Q: The target is a nucleic acid-binding protein from Syntrophomonadaceae, and the binder is a nanobody. What are the two sequences?

A: Residue numbers simply count along each chain as shown, not by an antibody scheme.

Target: MFNYNEFYWQKINKNELFMQYCSPCKCFVFYPRERCPHCLKSTLEWKKMSGKGRIYSYTTVHVSSLPDFDNKTPYIYAIVELDEGPRMPTNIYNCSPETVSVDMPVKLDFIERNDKKLPIFVPFFELEK

Starting nanobody, the first template: QVQLVESGGGLVRTGGSLRLSCAASGSIVIMGAVKWYRQAPGLQREWIATIRIVGRPSYASSVEGRFTGSRENEETVYLYLNNLEPEDTAVYYCEVYDFDDGADYWGQGTQVTVSS

Folding the sequences together gives this model.
Amino acid sequence: MFNYNEFYWQKINKNELFMQYCSPCKCFVFYPRERCPHCLKSTLEWKKMSGKGRIYSYTTVHVSSLPDFDNKTPYIYAIVELDEGPRMPTNIYNCSPETVSVDMPVKLDFIERNDKKLPIFVPFFELEK
Amino acid sequence: QVQLVESGGGLVRTGGSLRLSCAASGSIVIMGAVKWYRQAPGLQREWIATIRIVGRPSYASSVEGRFTGSRENEETVYLYLNNLEPEDTAVYYCEVYDFDDGADYWGQGTQVTVSS
């Protein structure tokens, strides 16, 4: 059996975000699988995502019941809509709760926790060139 | 090899319309997300639109309601500029994320000039 989940995390460990895409259905699949959930065919291809997007929605967590997060409040939980279209849950770093907003441009970054890389997003302004 | 060409710019009167195109050829087989930017003289480059692979386009507030983006096919995207104002005068650029090689490419830009 091919381990589709292992491919995803191997790429995260190399600072790359991949998602599966079905060209006939024009849909992304976030949770790795063998077949497209819409057409049920083996049409899924791994695509490297740009890592750029905008905050679709967010919430600020000011009080955490988790011991590991005592010194990490407030923190921002968000749904990011990638430039390619899919949405993913994540945390926003390097952004204060007072400045975060819907439609804020963000880019992919990574943190290490317990010897595992996790994808996160940070503010990004498109002022190049 | 990679060729990304903006076209459709020109001189138009206030209230006029233009259709810009962003077309890829060469090694770009399938355009991923396409972003439109513009740069007026003496100003920083400004993001104005994102044309997604899936879902609705996004627009900067300065152009929302007046500009409309659409994907014609895997190699061509349009940006319709309506109700143009002199402040829209700028060089317009598209940036294409290539879904096959994972890199961003820029075109050379197309000039839009809006006269009063």

The structures and the effects of mutations are all computed, the effects by scoring modelled interfaces; nothing here was measured in an experiment.

Q: Start with K35G, in CDR1. What does it do?

A: It is predicted to destabilize the complex severely, so the template stays as it is. In the template, K35 forms salt bridges with the target's D83 and E126, although the target's K52, also positive, lies close by. Glycine has no side chain to offer either acid, and the model no longer places the variant reliably on the target. Losing the positive charge is the likely reason.

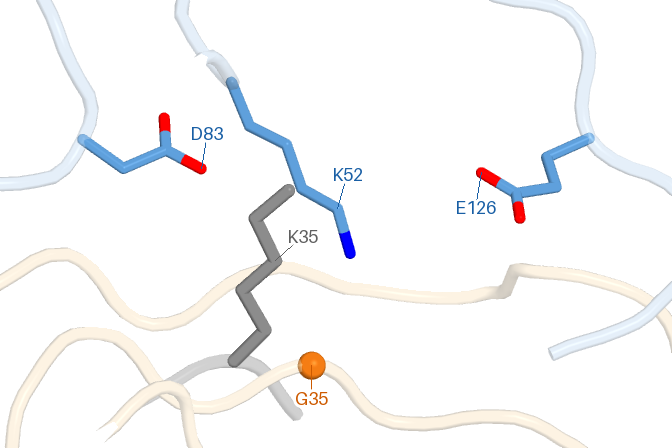
K35G, with the old side chain in gray, the new one in orange and the target's K52, D83 and E126 in blue. Here and below, any dashes link polar atoms that lie close in one sampled model; the text goes by what most predictions agree on, which may be fewer bonds.

Q: And I28S, also in CDR1?

A: Predicted binding is improved, and I28S joins the template. Neither isoleucine nor serine makes a steady contact with the target, so the contacts don't explain the gain. Serine is the more polar residue and may simply suit an exposed position better.

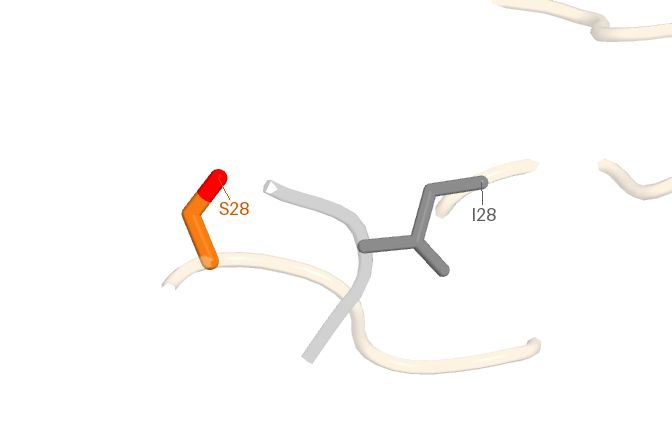
I28S, with the old binder laid onto the new pose; no target residue is close enough to be drawn.

Q: In CDR2, what happens with V54G?

A: Predicted affinity falls sharply, and the mutation is dropped. V54 packs against the target's K26, F28 and G85, and its backbone hydrogen-bonds to the backbone of E84. G54 keeps only a marginal contact with E84. Elsewhere, the binder's D104 loses its salt bridge with the target's K52. The missing hydrophobic side chain probably accounts for at least part of the loss.

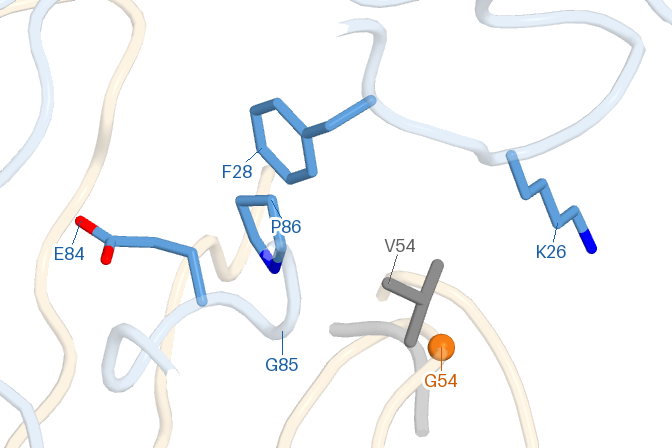
V54G beside the target's K26, F28, E84, G85 and P86.

Q: Now a pair in CDR3: F99L + D100N. How does this variant fare?

A: It is predicted to strengthen binding, and both mutations enter the template. F99 packs on the target's Y21, F28 and K47; L99 keeps F28 and K47 but gives up Y21. D100 has no steady contact in this template, and N100 only grazes K47. Binder residue E74 gains a contact with K26, while V54 loses its packing on F28 and its backbone hydrogen bond with E84. With gains and losses mixed, the contacts don't settle the cause, and the two mutations can't be credited separately.

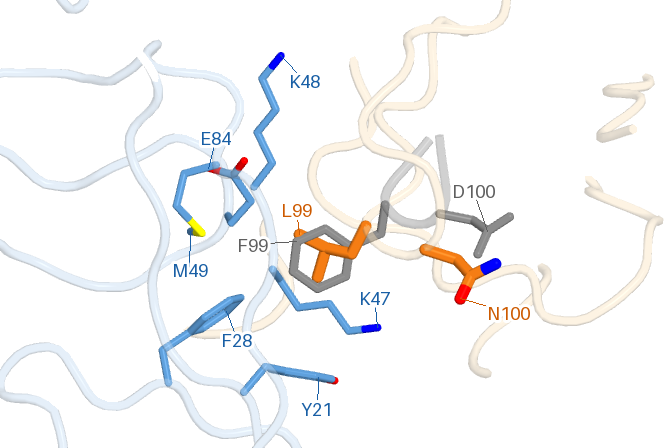
F99L + D100N near the target's Y21, F28, K47, K48, M49 and E84.

Q: What about R52L + Y97F, which joins a CDR2 change to a CDR3 change?

A: The pair is predicted to weaken binding drastically, and the template is kept. R52 forms a salt bridge with the target's E81, hydrogen-bonds to the backbone of L82, and packs on D83, E84 and G85. Y97 packs on K48, M49 and S50 and hydrogen-bonds to the backbone of K48 and M49. The variant has no dependable predicted pose. Leucine cannot replace arginine's charge, nor phenylalanine tyrosine's hydroxyl, but this variant doesn't show how much each matters.

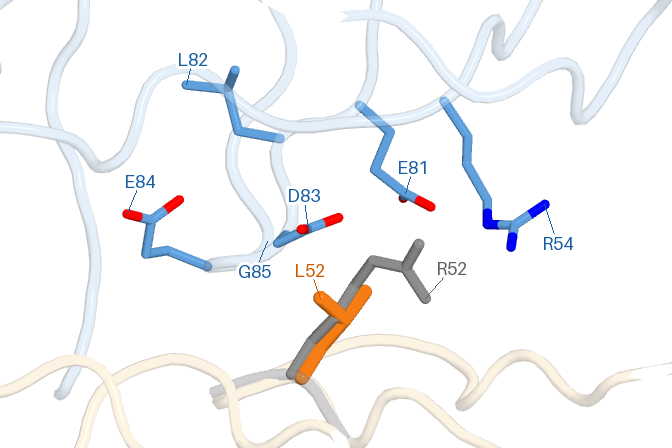
R52L, with the variant laid onto the earlier design's pose, near the target's R54, E81, L82, D83, E84 and G85.

Q: R52 changes again in R52I + L99V. What is the effect?

A: Predicted binding is greatly reduced, and neither mutation is kept. Again the variant cannot be placed with confidence. Isoleucine, like leucine, lacks the charge that pairs with the target's E81, which is a plausible cause. L99V also trims the side chain that packs on F28 and K47, so the blame stays shared.

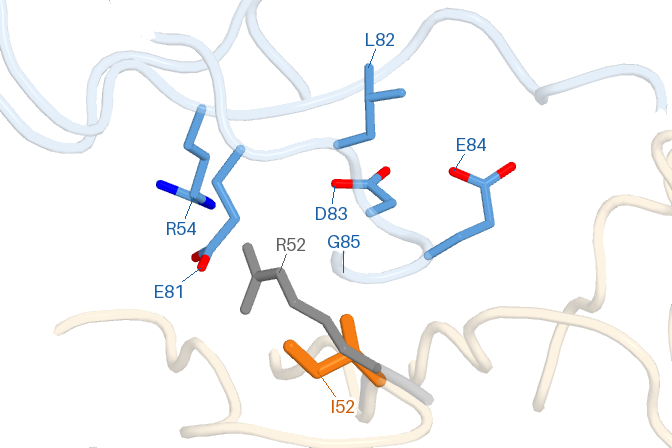
R52I, with the variant laid onto the earlier design's pose, near the target's R54, E81, L82, D83, E84 and G85.

Q: Take Y97F by itself. Does it matter?

A: Yes: predicted affinity is lower, and tyrosine stays in the template. F97 still packs on the target's K48, M49 and S50, but the hydrogen bonds to the backbone of K48 and M49 are gone. The ring is kept and only the hydroxyl is removed, so those lost bonds are the likely cause. R52 also loses its hydrogen bond to the backbone of L82.

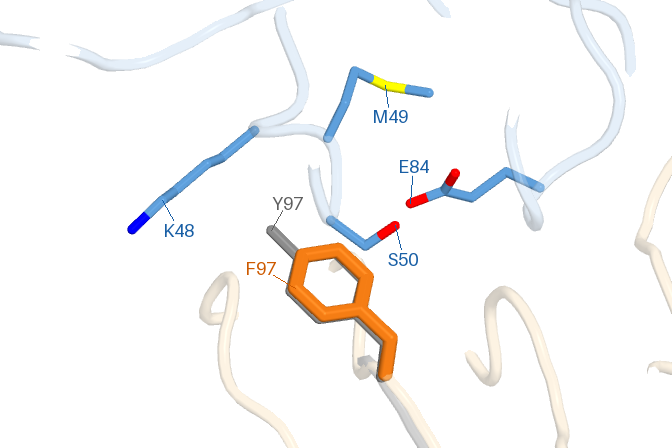
Y97F against the target's K48, M49, S50 and E84.

Q: Back in CDR2, what does T50V do?

A: It is predicted to stabilize the complex, and V50 becomes part of the template. Both side chains pack on the target's D83, so the contact list doesn't explain the improvement. The two are similar in size, but valine is less polar, which may suit this spot better.

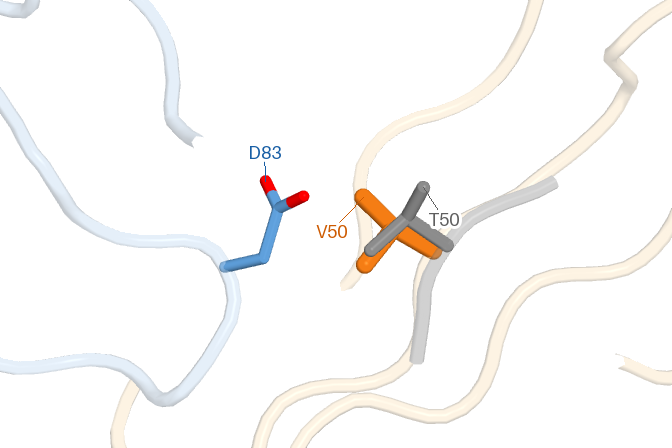
T50V beside the target's D83.

Q: A103E places an acid in CDR3. Does that change anything?

A: Predicted binding is essentially unchanged, and the template keeps alanine. Neither A103 nor E103 makes a steady contact with the target. The added negative charge finds no partner there, which fits the neutral result.

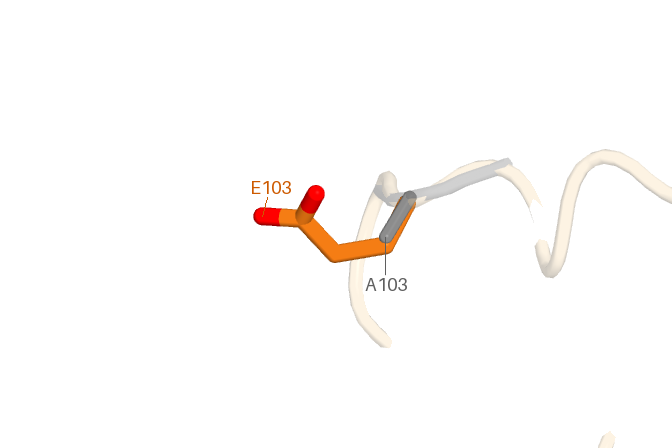
A103E; no target residue is close enough to be drawn.

Q: What of M31I in CDR1?

A: Predicted affinity barely moves, and M31 stays. Neither side chain touches the target steadily, and one hydrophobic residue replaces another. Small shifts appear elsewhere: the binder's Y37 packs on the target's E126, while E74 loses its contact with K26. They bring no clear net effect.

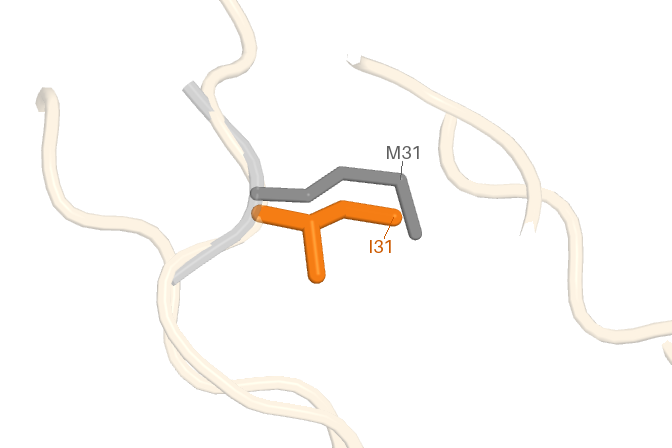
M31I; no target residue is close enough to be drawn.

Q: I30F + V34A changes two more CDR1 positions. What is predicted?

A: The complex is predicted to be about as stable as before, so the template is not updated. I30 only brushes the target's Y21, S23 and K47, whereas F30 packs on Y21 and K47. V34 has no steady contact before or after. E74, however, loses its salt bridge with K26. The new aromatic contact may be offset by that loss, but the pair cannot be separated.

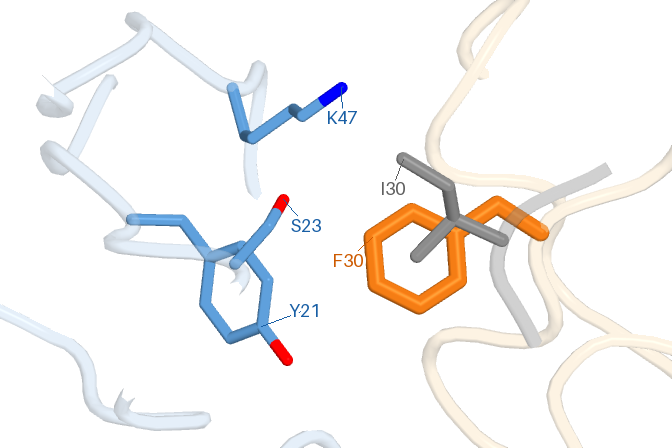
I30F near the target's Y21, S23 and K47.

Q: How does I53A + R56S, in CDR2, turn out?

A: There is no real change in predicted binding, and the template stands. I53 packs on the target's Y21, K26 and F28, and its backbone hydrogen-bonds to the backbone of E84. The smaller A53 gives up the packing but retains the hydrogen bond, which may help explain why the variant holds up. Residue 56 has no steady contact in either form.

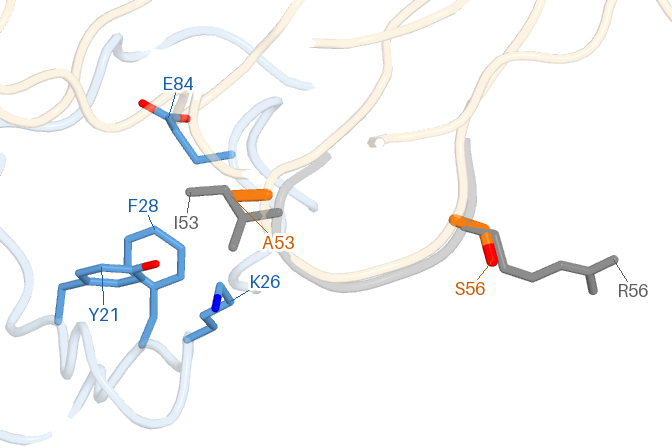
I53A + R56S, with the target's Y21, K26, F28 and E84.

Q: Y97E puts a negative charge where the tyrosine was. What follows?

A: It is predicted to destabilize the complex severely, and the mutation is rejected. In this template Y97 also packs on the target's E84, besides its contacts with K48, M49 and S50. With glutamate, the pose is no longer reliable. K48 might seem to invite an acid, but glutamate lacks the aromatic ring and would bring a like charge towards E84, a probable part of the problem.

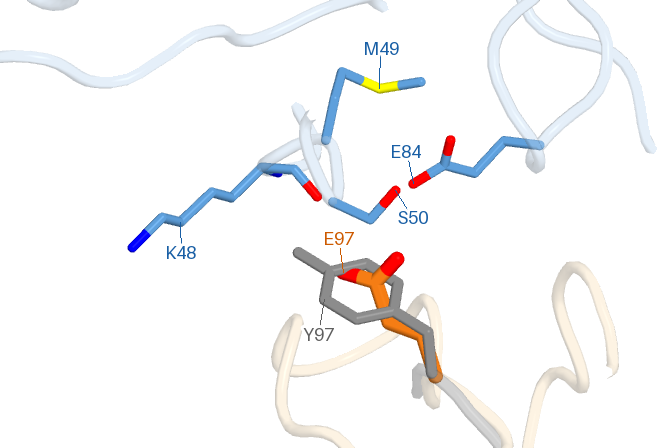
Y97E near the target's K48, M49, S50 and E84.

Q: Does V50T + Y97E behave differently?

A: No, predicted affinity again drops steeply, and the template is unchanged. No trustworthy pose emerges. Y97E is already this damaging alone, so the result says little about V50T, which restores the starting threonine beside the target's D83.

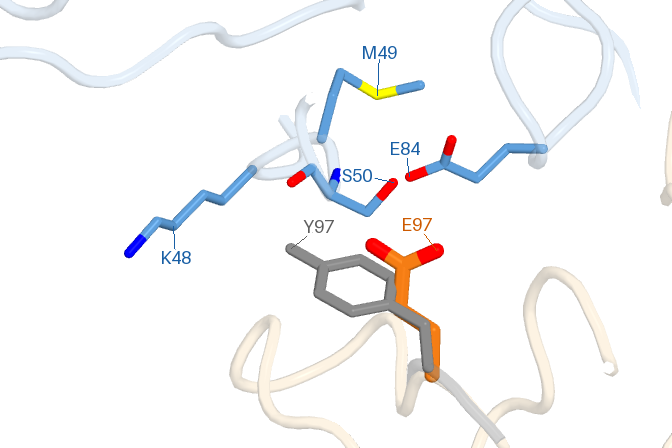
Y97E from the V50T + Y97E variant, laid onto the earlier design's pose, near the target's K48, M49, S50 and E84.

Q: Now larger side chains: A33M in CDR1 + V54F in CDR2?

A: Together they are predicted to weaken binding severely, and neither is carried forward. A33 packs on the target's D83 and E84; V54 packs on G85 and shares a backbone hydrogen bond with E84. The variant's placement is not reliable. Both replacements are bulkier, so crowding is a reasonable suspicion, but the pair doesn't reveal which one does the harm.

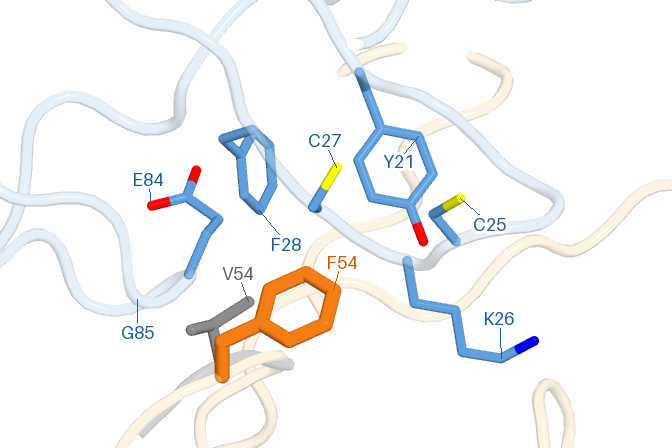
V54F, with the variant laid onto the earlier design's pose, near the target's Y21, C25, K26, C27, F28, E84 and G85.

Q: I51W + I53F enlarges two CDR2 side chains. What happens?

A: Predicted binding is reduced, and both isoleucines stay. W51 makes no steady contact, and F53 loses I53's packing on the target's Y21, K26 and F28 as well as the backbone hydrogen bond with E84. R56 gains a salt bridge with E81, evidently not enough to compensate. The extra bulk may not fit here, though the two mutations are not separated.

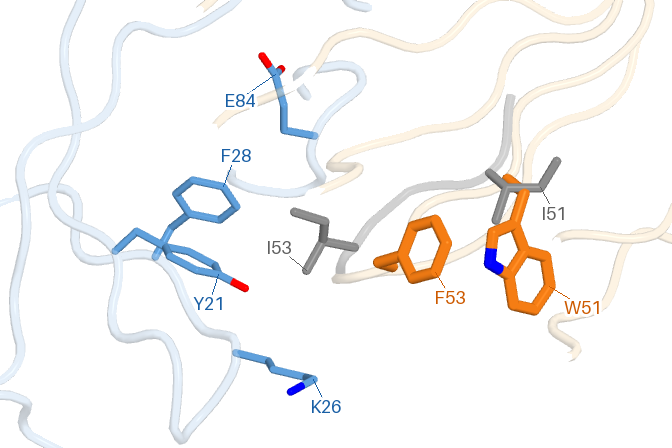
I51W + I53F near the target's Y21, K26, F28 and E84.

Q: And Y97G, which removes the side chain at 97 altogether?

A: Predicted affinity is far lower, and Y97 remains. G97 has no steady contact with the target, so the packing and the hydrogen bonds to the backbone of K48 and M49 all vanish. L99 newly packs on Y21, but this doesn't make up for the missing tyrosine.

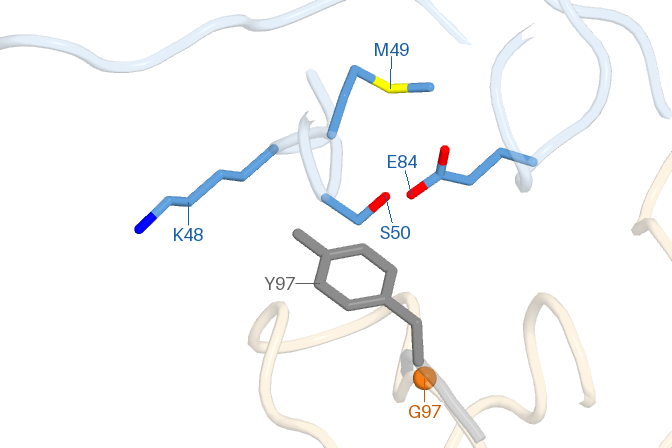
Y97G near the target's K48, M49, S50 and E84.

Q: Which design is the best overall?

A: It is the template carrying I28S, T50V, F99L and D100N, whose predicted affinity is much higher than that of the starting nanobody.

Best design: QVQLVESGGGLVRTGGSLRLSCAASGSSVIMGAVKWYRQAPGLQREWIAVIRIVGRPSYASSVEGRFTGSRENEETVYLYLNNLEPEDTAVYYCEVYDLNDGADYWGQGTQVTVSS

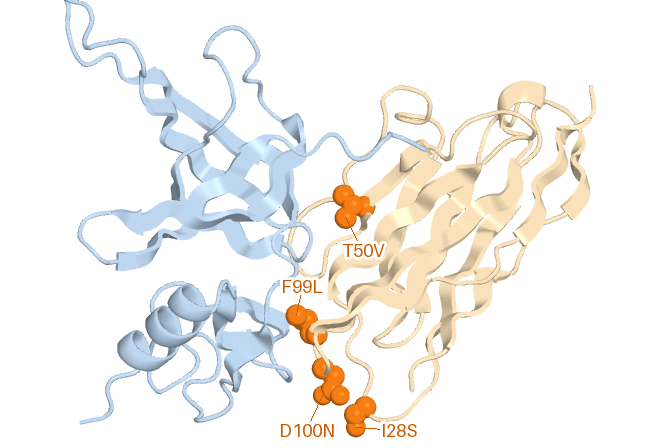
The whole final complex, with the target in pale blue, the binder in pale orange and the side chains that differ from the start as orange spheres.

Q: What, then, does this target want from a binder?

A: The predictions favor matching its charges while keeping a few well-fitted contacts. At 35, a positive side chain facing the target's D83 is favored, and glycine is to be avoided. At 52, arginine serves E81 and the backbone of L82; leucine and isoleucine both appear in much weaker variants, though always beside a second mutation.

Position 97 gives the clearest lesson. Tyrosine supplies both a ring that packs on K48, M49 and S50 and a hydroxyl that allows hydrogen bonding to the backbone. Phenylalanine keeps the ring and is predicted to be worse; glutamate and glycine are far worse.

At 54, valine is favored over glycine, and phenylalanine is suspect, though tested only together with A33M. At 50, valine is preferred to threonine beside D83. At 99, leucine packs on F28 and K47, but its benefit over phenylalanine is tied to D100N. Position 53 seems to tolerate alanine, at least alongside R56S, while phenylalanine there is doubtful because it came with I51W.

Away from steady contacts, changes at 31 and 103 make little predicted difference, yet I28S helps, so such positions can still be worth testing. Above all, the predictions advise against giving up the charge at 35 or the tyrosine at 97.